The target was a histidine phosphatase family protein from Weeksellaceae.

Target sequence: MKKLLFTFVLLLSCLFLQAQTTQVYIVRHAEKDLSDKGNPNPNLSETGKQRAGKLLTELKKIKFSAAYSTPFNRTQQTIEPIALFNKIEITNYDPRNIKSLVEEILSKYSGKNVIIVGHSNTVLETLEAFGAKKPFDTIAEDDYANLFHLTIEKDKATLQSSRY

Starting minibinder sequence: ELSDEELDRLFRRALEQTPSGSAAFDNFATRQFRQRVRRRRRSGGSSSSREAIVEEFLAFRREMLRQAKRYR

Predicted starting complex, target first:
Amino acid sequence: MKKLLFTFVLLLSCLFLQAQTTQVYIVRHAEKDLSDKGNPNPNLSETGKQRAGKLLTELKKIKFSAAYSTPFNRTQQTIEPIALFNKIEITNYDPRNIKSLVEEILSKYSGKNVIIVGHSNTVLETLEAFGAKKPFDTIAEDDYANLFHLTIEKDKATLQSSRY
Amino acid sequence: ELSDEELDRLFRRALEQTPSGSAAFDNFATRQFRQRVRRRRRSGGSSSSREAIVEEFLAFRREMLRQAKRYR
């Protein structure tokens, strides 16, 4: 009986240690509608809407506790399917203050899964702000398919870069 | 001196007359501008009339929307 209780406590401790890792998924917004160049806040194009659906399909097995977006139609609409599927609201962040975004996530969502949508000229800096090395210097203007996944353990951020 | 709730009501009315098509953007702009007003009050800045603060808010919102093009 004491050996069985010790084994059970050890298994619970292992599960608890796994729950201490924070998982952060970071993407650029999907393709935007370019038909009205006077519109500073365009919606997603039809191709962009299809990409948002593809992103949901890619990530639907992950239970997200938070979804963060800049306050623009293209970013909001990219993760709206994921937010609806997970029954969470999208939290807005200021793209000019990435440090504050990172601090909030690490404080409020330790051990949880978070998705962040940003821009080709902000997502790599966001990886660095979490403590990861940028996988490359720039994201091409026509490249919407990067899926960045950070695993954060206490003092270390490990990046997996893939495509979707 | 206008409370945070009074500011929200003033800005909501102004936004109804200047639609952007984006509730997320308007909510964010409102929150950011309220923080600007709070910082000004803590620094001893003078208060504005109701008309002036609404025009200041709408100018702030227009600038934020214009900056949306900087993010790709």

All structures and binding effects described here were predicted by computation, and none was measured.

The first design combined F28Y, A68L, Y71E and R72L, and predicted affinity decreased sharply. In the starting binder, Tyr71 lay against target Phe72, Pro95, His119 and Thr122, while the backbone of binder Arg72 hydrogen-bonded to target Arg28, His29, Ser120 and Asn121. The variant could not be placed reliably. A carboxylate probably suited the aromatic ring's site poorly, although any of the four substitutions could have contributed.

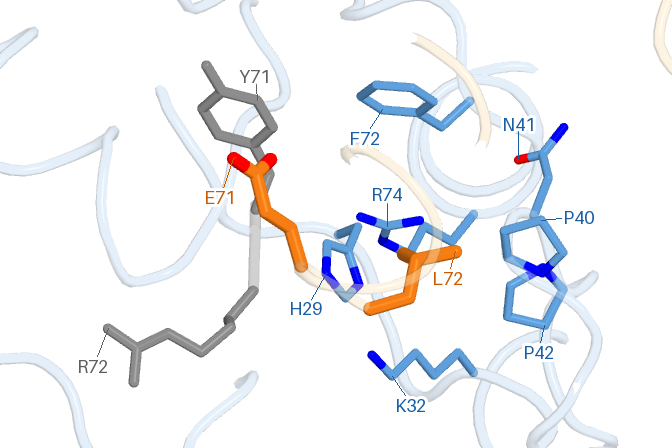
Y71E and R72L laid onto the earlier pose near target His29, Phe72 and Arg74, with old side chains gray, new ones orange and target residues blue. The close-ups each come from a single predicted structure, whose polar contacts are dashed; the text counts only contacts that most of the models share.

R70N alone increased predicted affinity. At the end of the binder's third helix, both arginine and asparagine hydrogen-bonded to target Asn121 through their backbone, so the contacts did not explain the gain. This became the working design.

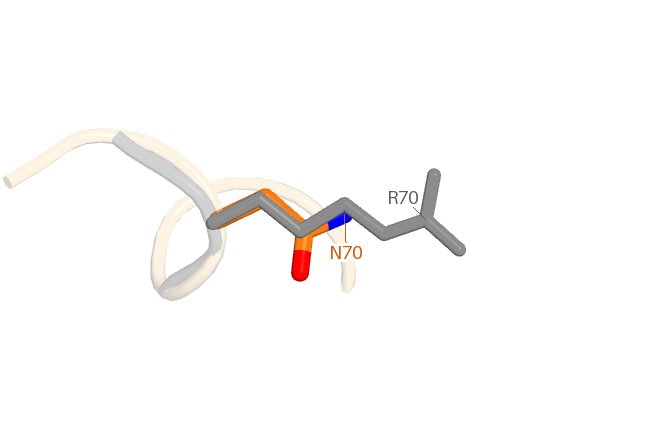
R70N, with no target residue close enough to be drawn.

With A24V, Q32T, K69S and N70R, predicted affinity decreased. Binder Val24 still touched target Gln76 but lacked alanine's backbone hydrogen bond to target Asn92. Target Pro40 lost its packing against both binder Lys69, now a short serine, and the unchanged binder Leu65. These losses may have mattered, as may undoing the favorable substitution at position 70.

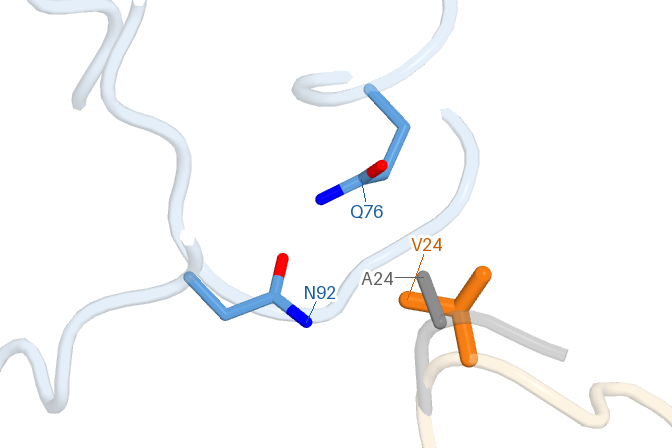
A24V beside target Gln76 and Asn92.

Pairing A24Q with R72L decreased predicted affinity. Binder Gln24 preserved alanine's contacts. In the working design, Arg72 also formed a salt bridge with target Glu141; leucine kept most of the backbone hydrogen bonds but lost that bridge and the bond to target His29. A hydrocarbon side chain was plausibly a poorer match for this polar site.

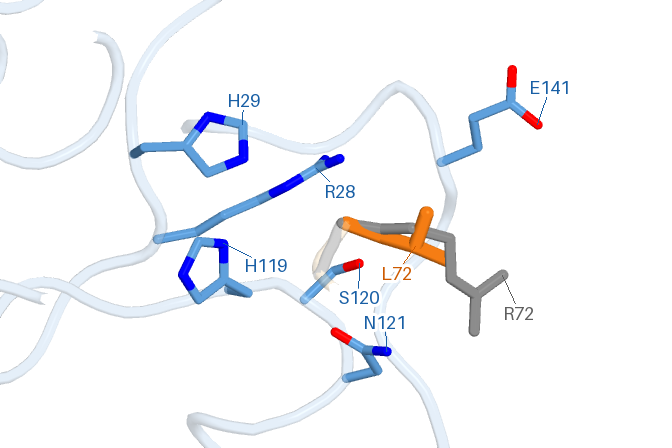
R72L among target Arg28, His29, Ser120, Asn121 and Glu141.

The next design carried G21T, K69Y, Y71Q and R72Y, and showed a large decrease in predicted affinity. No dependable binding pose emerged. The binder had given up the Tyr71 ring, the Arg72 charge and the lysine that rested on target Pro40, so disruption of its C-terminal end was a likely cause.

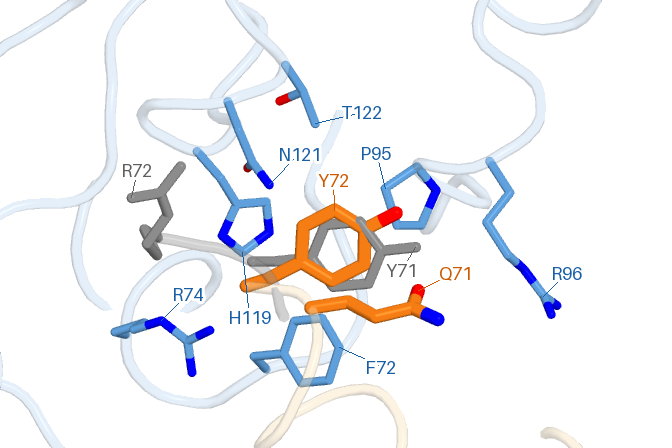
R72Y and Y71Q with target Phe72, Arg74, Pro95, His119 and Asn121.

On its own, S22T decreased predicted affinity. Serine and threonine in this binder loop both hydrogen-bonded to target Asn73, leaving no lost contact to blame. Threonine's branched side chain may have been harder for the loop to accommodate.

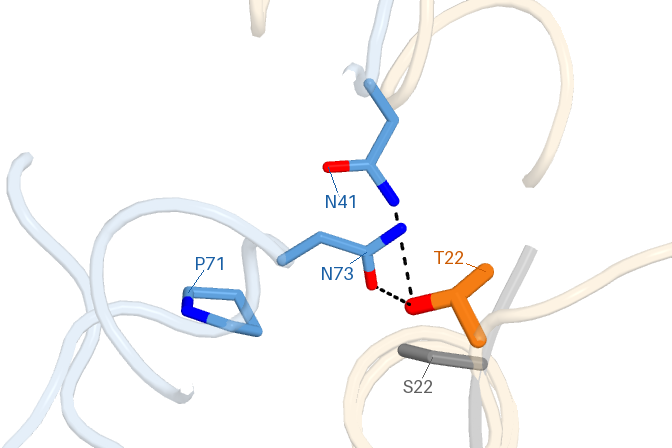
S22T near target Asn41, Pro71 and Asn73.

F25R, N70L, Y71R and R72A together brought a steep decrease in predicted affinity. Binder Phe25, in the second helix, had packed against target Pro71 and Phe72, and binder Tyr71 had shared that same phenylalanine. The new pose was too uncertain to interpret, but replacing both rings with charged side chains probably left this nonpolar patch poorly covered.

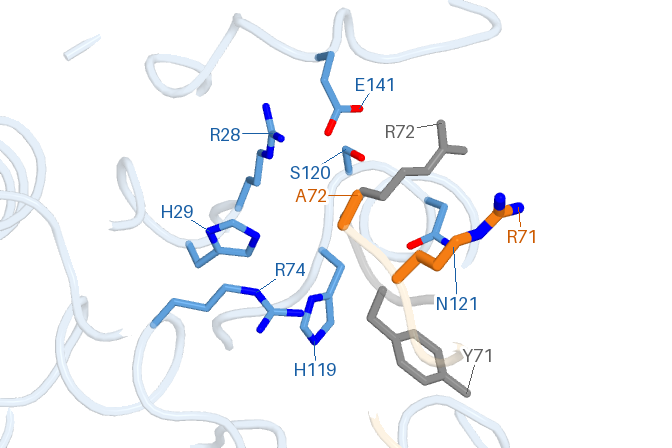
R72A and Y71R with target Arg28, His29, Arg74, His119 and Glu141.

After A68Y, N70H, Y71F and R72Q, predicted affinity was essentially unchanged. Binder Phe71 retained the tyrosine's contacts, suggesting that the ring mattered more than its hydroxyl, and binder Gln72 kept the backbone hydrogen bonds without the salt bridge. Binder Tyr68 spread across target Pro71, Phe72, Pro95 and Arg96 and hydrogen-bonded to Asp94, but lost alanine's backbone bond to target Arg74. Binder Ser22, Phe25 and Leu65 also lost contacts. Gains and losses apparently balanced, and the working design stayed as it was.

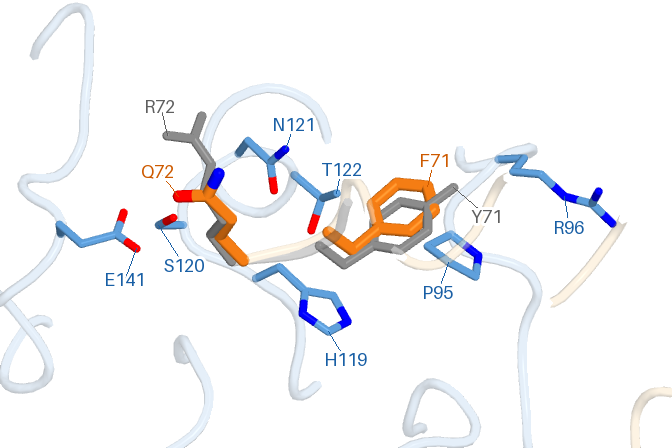
Y71F and R72Q beside target Pro95, Arg96, His119, Asn121 and Glu141.

A design with M64R and A68G increased predicted affinity. In the binder's third helix, Met64 had made no lasting contact, whereas Arg64 packed against target Arg96. Arginines can stack despite their like charges, which may have made this approach tolerable. Binder Gly68 gave up alanine's contact with target Phe72 but kept the backbone bond to Arg74. Elsewhere, binder Gln32 gained a hydrogen bond to target Asp94, and binder Arg72 no longer held target Ser120 or Glu141. Neither substitution was tested alone, and both were carried forward.

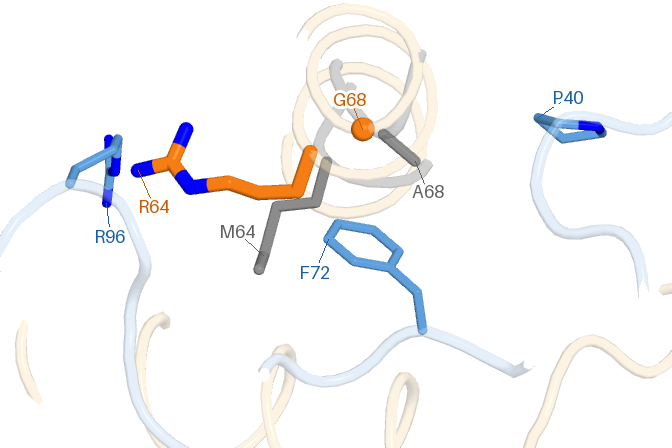
A68G and M64R near target Pro40, Phe72 and Arg96.

G21A with Q67D left predicted affinity about the same. The binder loop gained a backbone hydrogen bond from Ala21 to target Asn41 while losing the one from Ser22 to target Asn73, perhaps an even trade. Binder Asp67, like the glutamine before it, only grazed target Arg96. The pair was not kept.

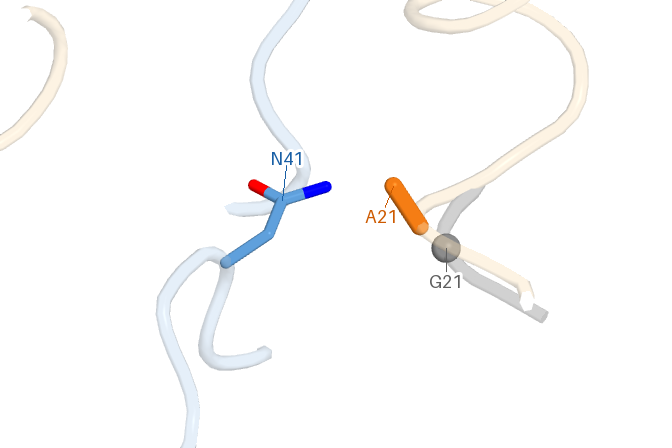
G21A next to target Asn41.

When F28Y, R64H, G68K and R72V were introduced, predicted affinity decreased greatly. The binder had no reliable placement, so new contacts could not be assigned. Previously, its Phe28 had rested on target Pro71, Tyr93 and Asp94, and its Gly68 had bonded to target Arg74. A lysine near that arginine, or a branched valine at the polar terminal site, could have been unfavorable.

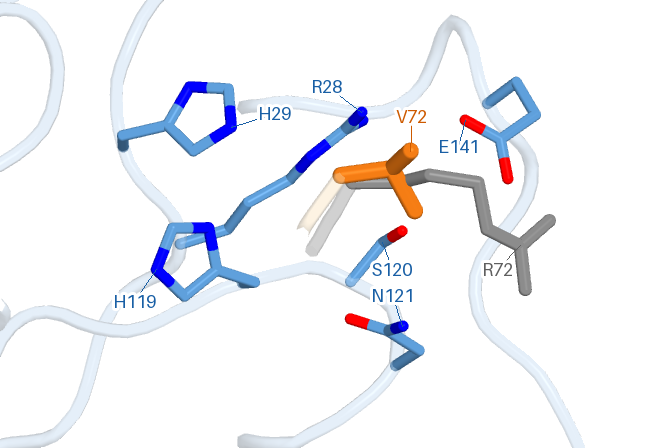
R72V with target Arg28, His29, Ser120 and Asn121.

The combination of F28E, N70D, Y71N and R72I produced a large decrease in predicted affinity. Here too the pose was uncertain. Glutamate at binder position 28 would have put a negative charge beside target Asp94, and asparagine at 71 offered little surface for target Pro95, His119 and Thr122. Either could have contributed.

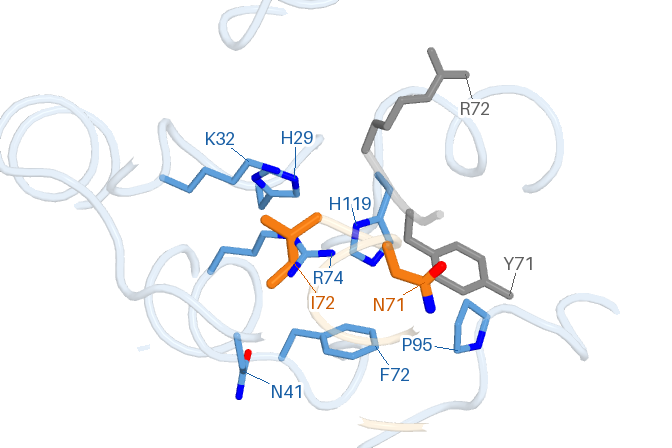
Y71N and R72I laid onto the earlier pose, near target His29, Arg74, Pro95 and His119.

For F33V, R64M, K69A and Y71F, the result was a decrease in predicted affinity. Binder position 33 made no regular contact in either form, and Phe71 kept the tyrosine's contacts while adding target Phe72 and Arg96. However, binder Met64 only brushed the target, Ala69 did not hold target Pro40, and binder Gln32 lost its bond to target Asp94. Losing Arg64 was one plausible cause, though an effect of Val33 on the binder's own fold could not be excluded.

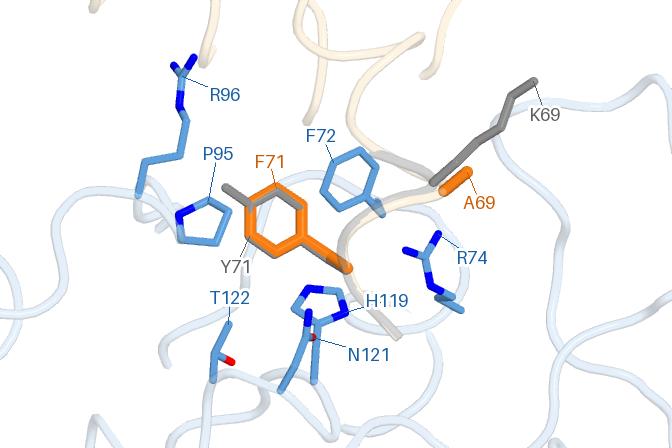
Y71F and K69A with target Phe72, Arg74, Pro95 and His119.

S43A, S46P, L65W and Q67D jointly increased predicted affinity. Binder positions 43 and 46 did not engage the target before or after. The broad ring of binder Trp65 covered target Pro40 and Asn41, where leucine had reached only the proline. Binder Asp67 now packed against target Phe72 and formed a salt bridge with Arg96. Further bridges joined binder Glu63 to target Arg96 and binder Arg64 to target Asp94, apparently outweighing contacts lost by binder Ser22, Phe28 and Gln32. Because Q67D had made no such bridge alongside G21A, its role seemed to depend on its surroundings. All four substitutions entered the working design.

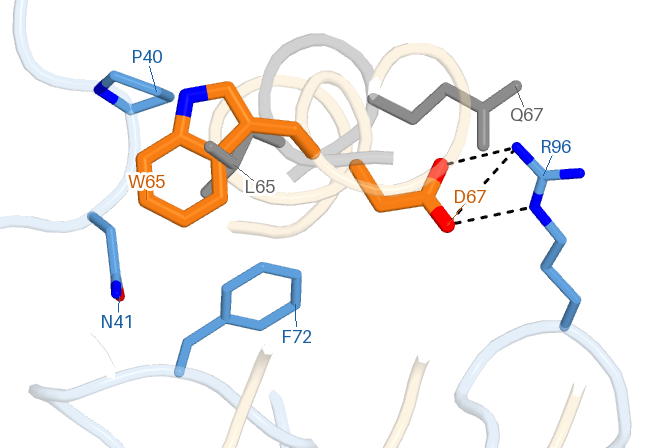
L65W and Q67D beside target Pro40, Asn41, Phe72 and Arg96.

With F28W, R31K, R64F and W65L, predicted affinity decreased sharply. Binder Trp28 kept phenylalanine's contacts, and position 31 lost only a faint touch on target Asn92. Binder Phe64 packed against target Phe72, Pro95 and Arg96 but could not replace the salt bridge to Asp94, while binder Leu65 scarcely reached target Pro40 and Asn41. The bridge from binder Glu63 also disappeared, as did packing of binder Phe25 and Asp67 on target Phe72. New nonpolar contact seemed a poor exchange for the charge pairs and the tryptophan at 65.

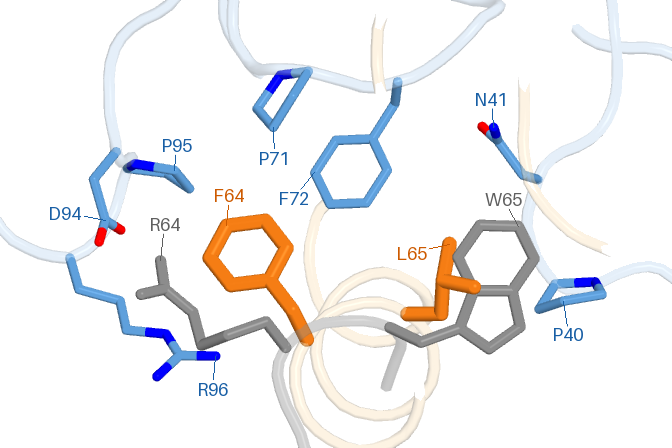
R64F and W65L near target Pro40, Asn41, Phe72, Asp94 and Arg96.

A design carrying S22G, Q32T, K69S and N70H increased predicted affinity. The new residues added no contacts themselves: binder positions 22 and 32 shed marginal ones, Ser69 only skimmed target Pro40, and His70 kept the backbone bond to target Asn121. Nearby, however, the backbone of binder Gly21 bonded to target Asn41, binder Ala24 packed against target Pro71, and binder Phe25 traded its packing on that proline for a hydrogen bond between backbones. Glycine's flexibility may have let this segment settle differently, though its effect was not isolated.

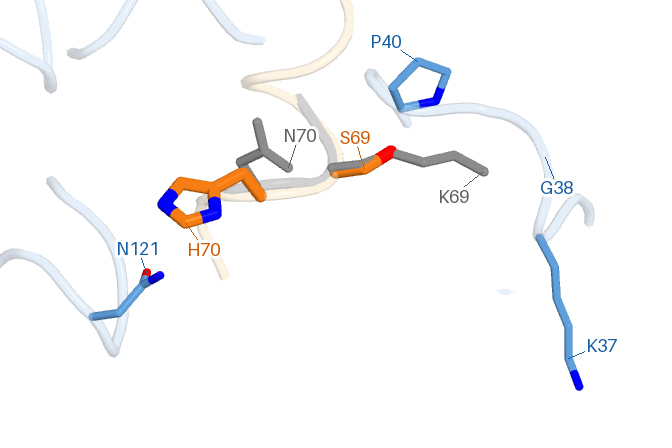
K69S and N70H with target Lys37, Gly38, Pro40 and Asn121.

That design was the best overall, with predicted affinity far above the start and a confidently modelled interface. Relative to the starting binder, it carried S22G, Q32T, S43A, S46P, M64R, L65W, Q67D, A68G, K69S and R70H.

Final sequence: ELSDEELDRLFRRALEQTPSGGAAFDNFATRTFRQRVRRRRRAGGPSSSREAIVEEFLAFRRERWRDGSHYR

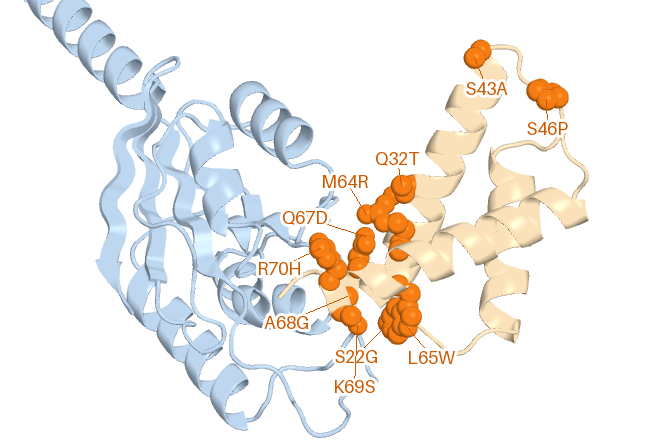
The final complex, with the target pale blue, the binder pale orange and side chains that differ from the start as orange spheres.

The predictions favored a binder anchored by its C-terminal end, with an aromatic ring at 71 against target Pro95, His119 and Thr122. Backbone groups at binder positions 68, 70, 71 and 72 supplied hydrogen bonds to target Arg74, Asn121, Arg28 and His29. The better designs had glycine at 68, asparagine or histidine at 70, and arginine at 72, where glutamine was tolerated in one combination. Along the third helix, they paired binder Glu63 and Asp67 with target Arg96, paired binder Arg64 with target Asp94, and laid binder Trp65 over target Pro40 and Asn41. On the second helix, binder Ala24, Phe25 and Phe28 covered the patch around target Pro71 and Phe72, preceded by a small, unbranched residue at 22.

The predictions disfavored threonine at binder position 22 and, relative to asparagine, arginine at 70. With less certainty, since the substitutions came in groups, they also argued against nonaromatic polar or charged residues at 71, hydrophobic residues at 72, charges at 25 or 28, and giving up Arg64 and Trp65.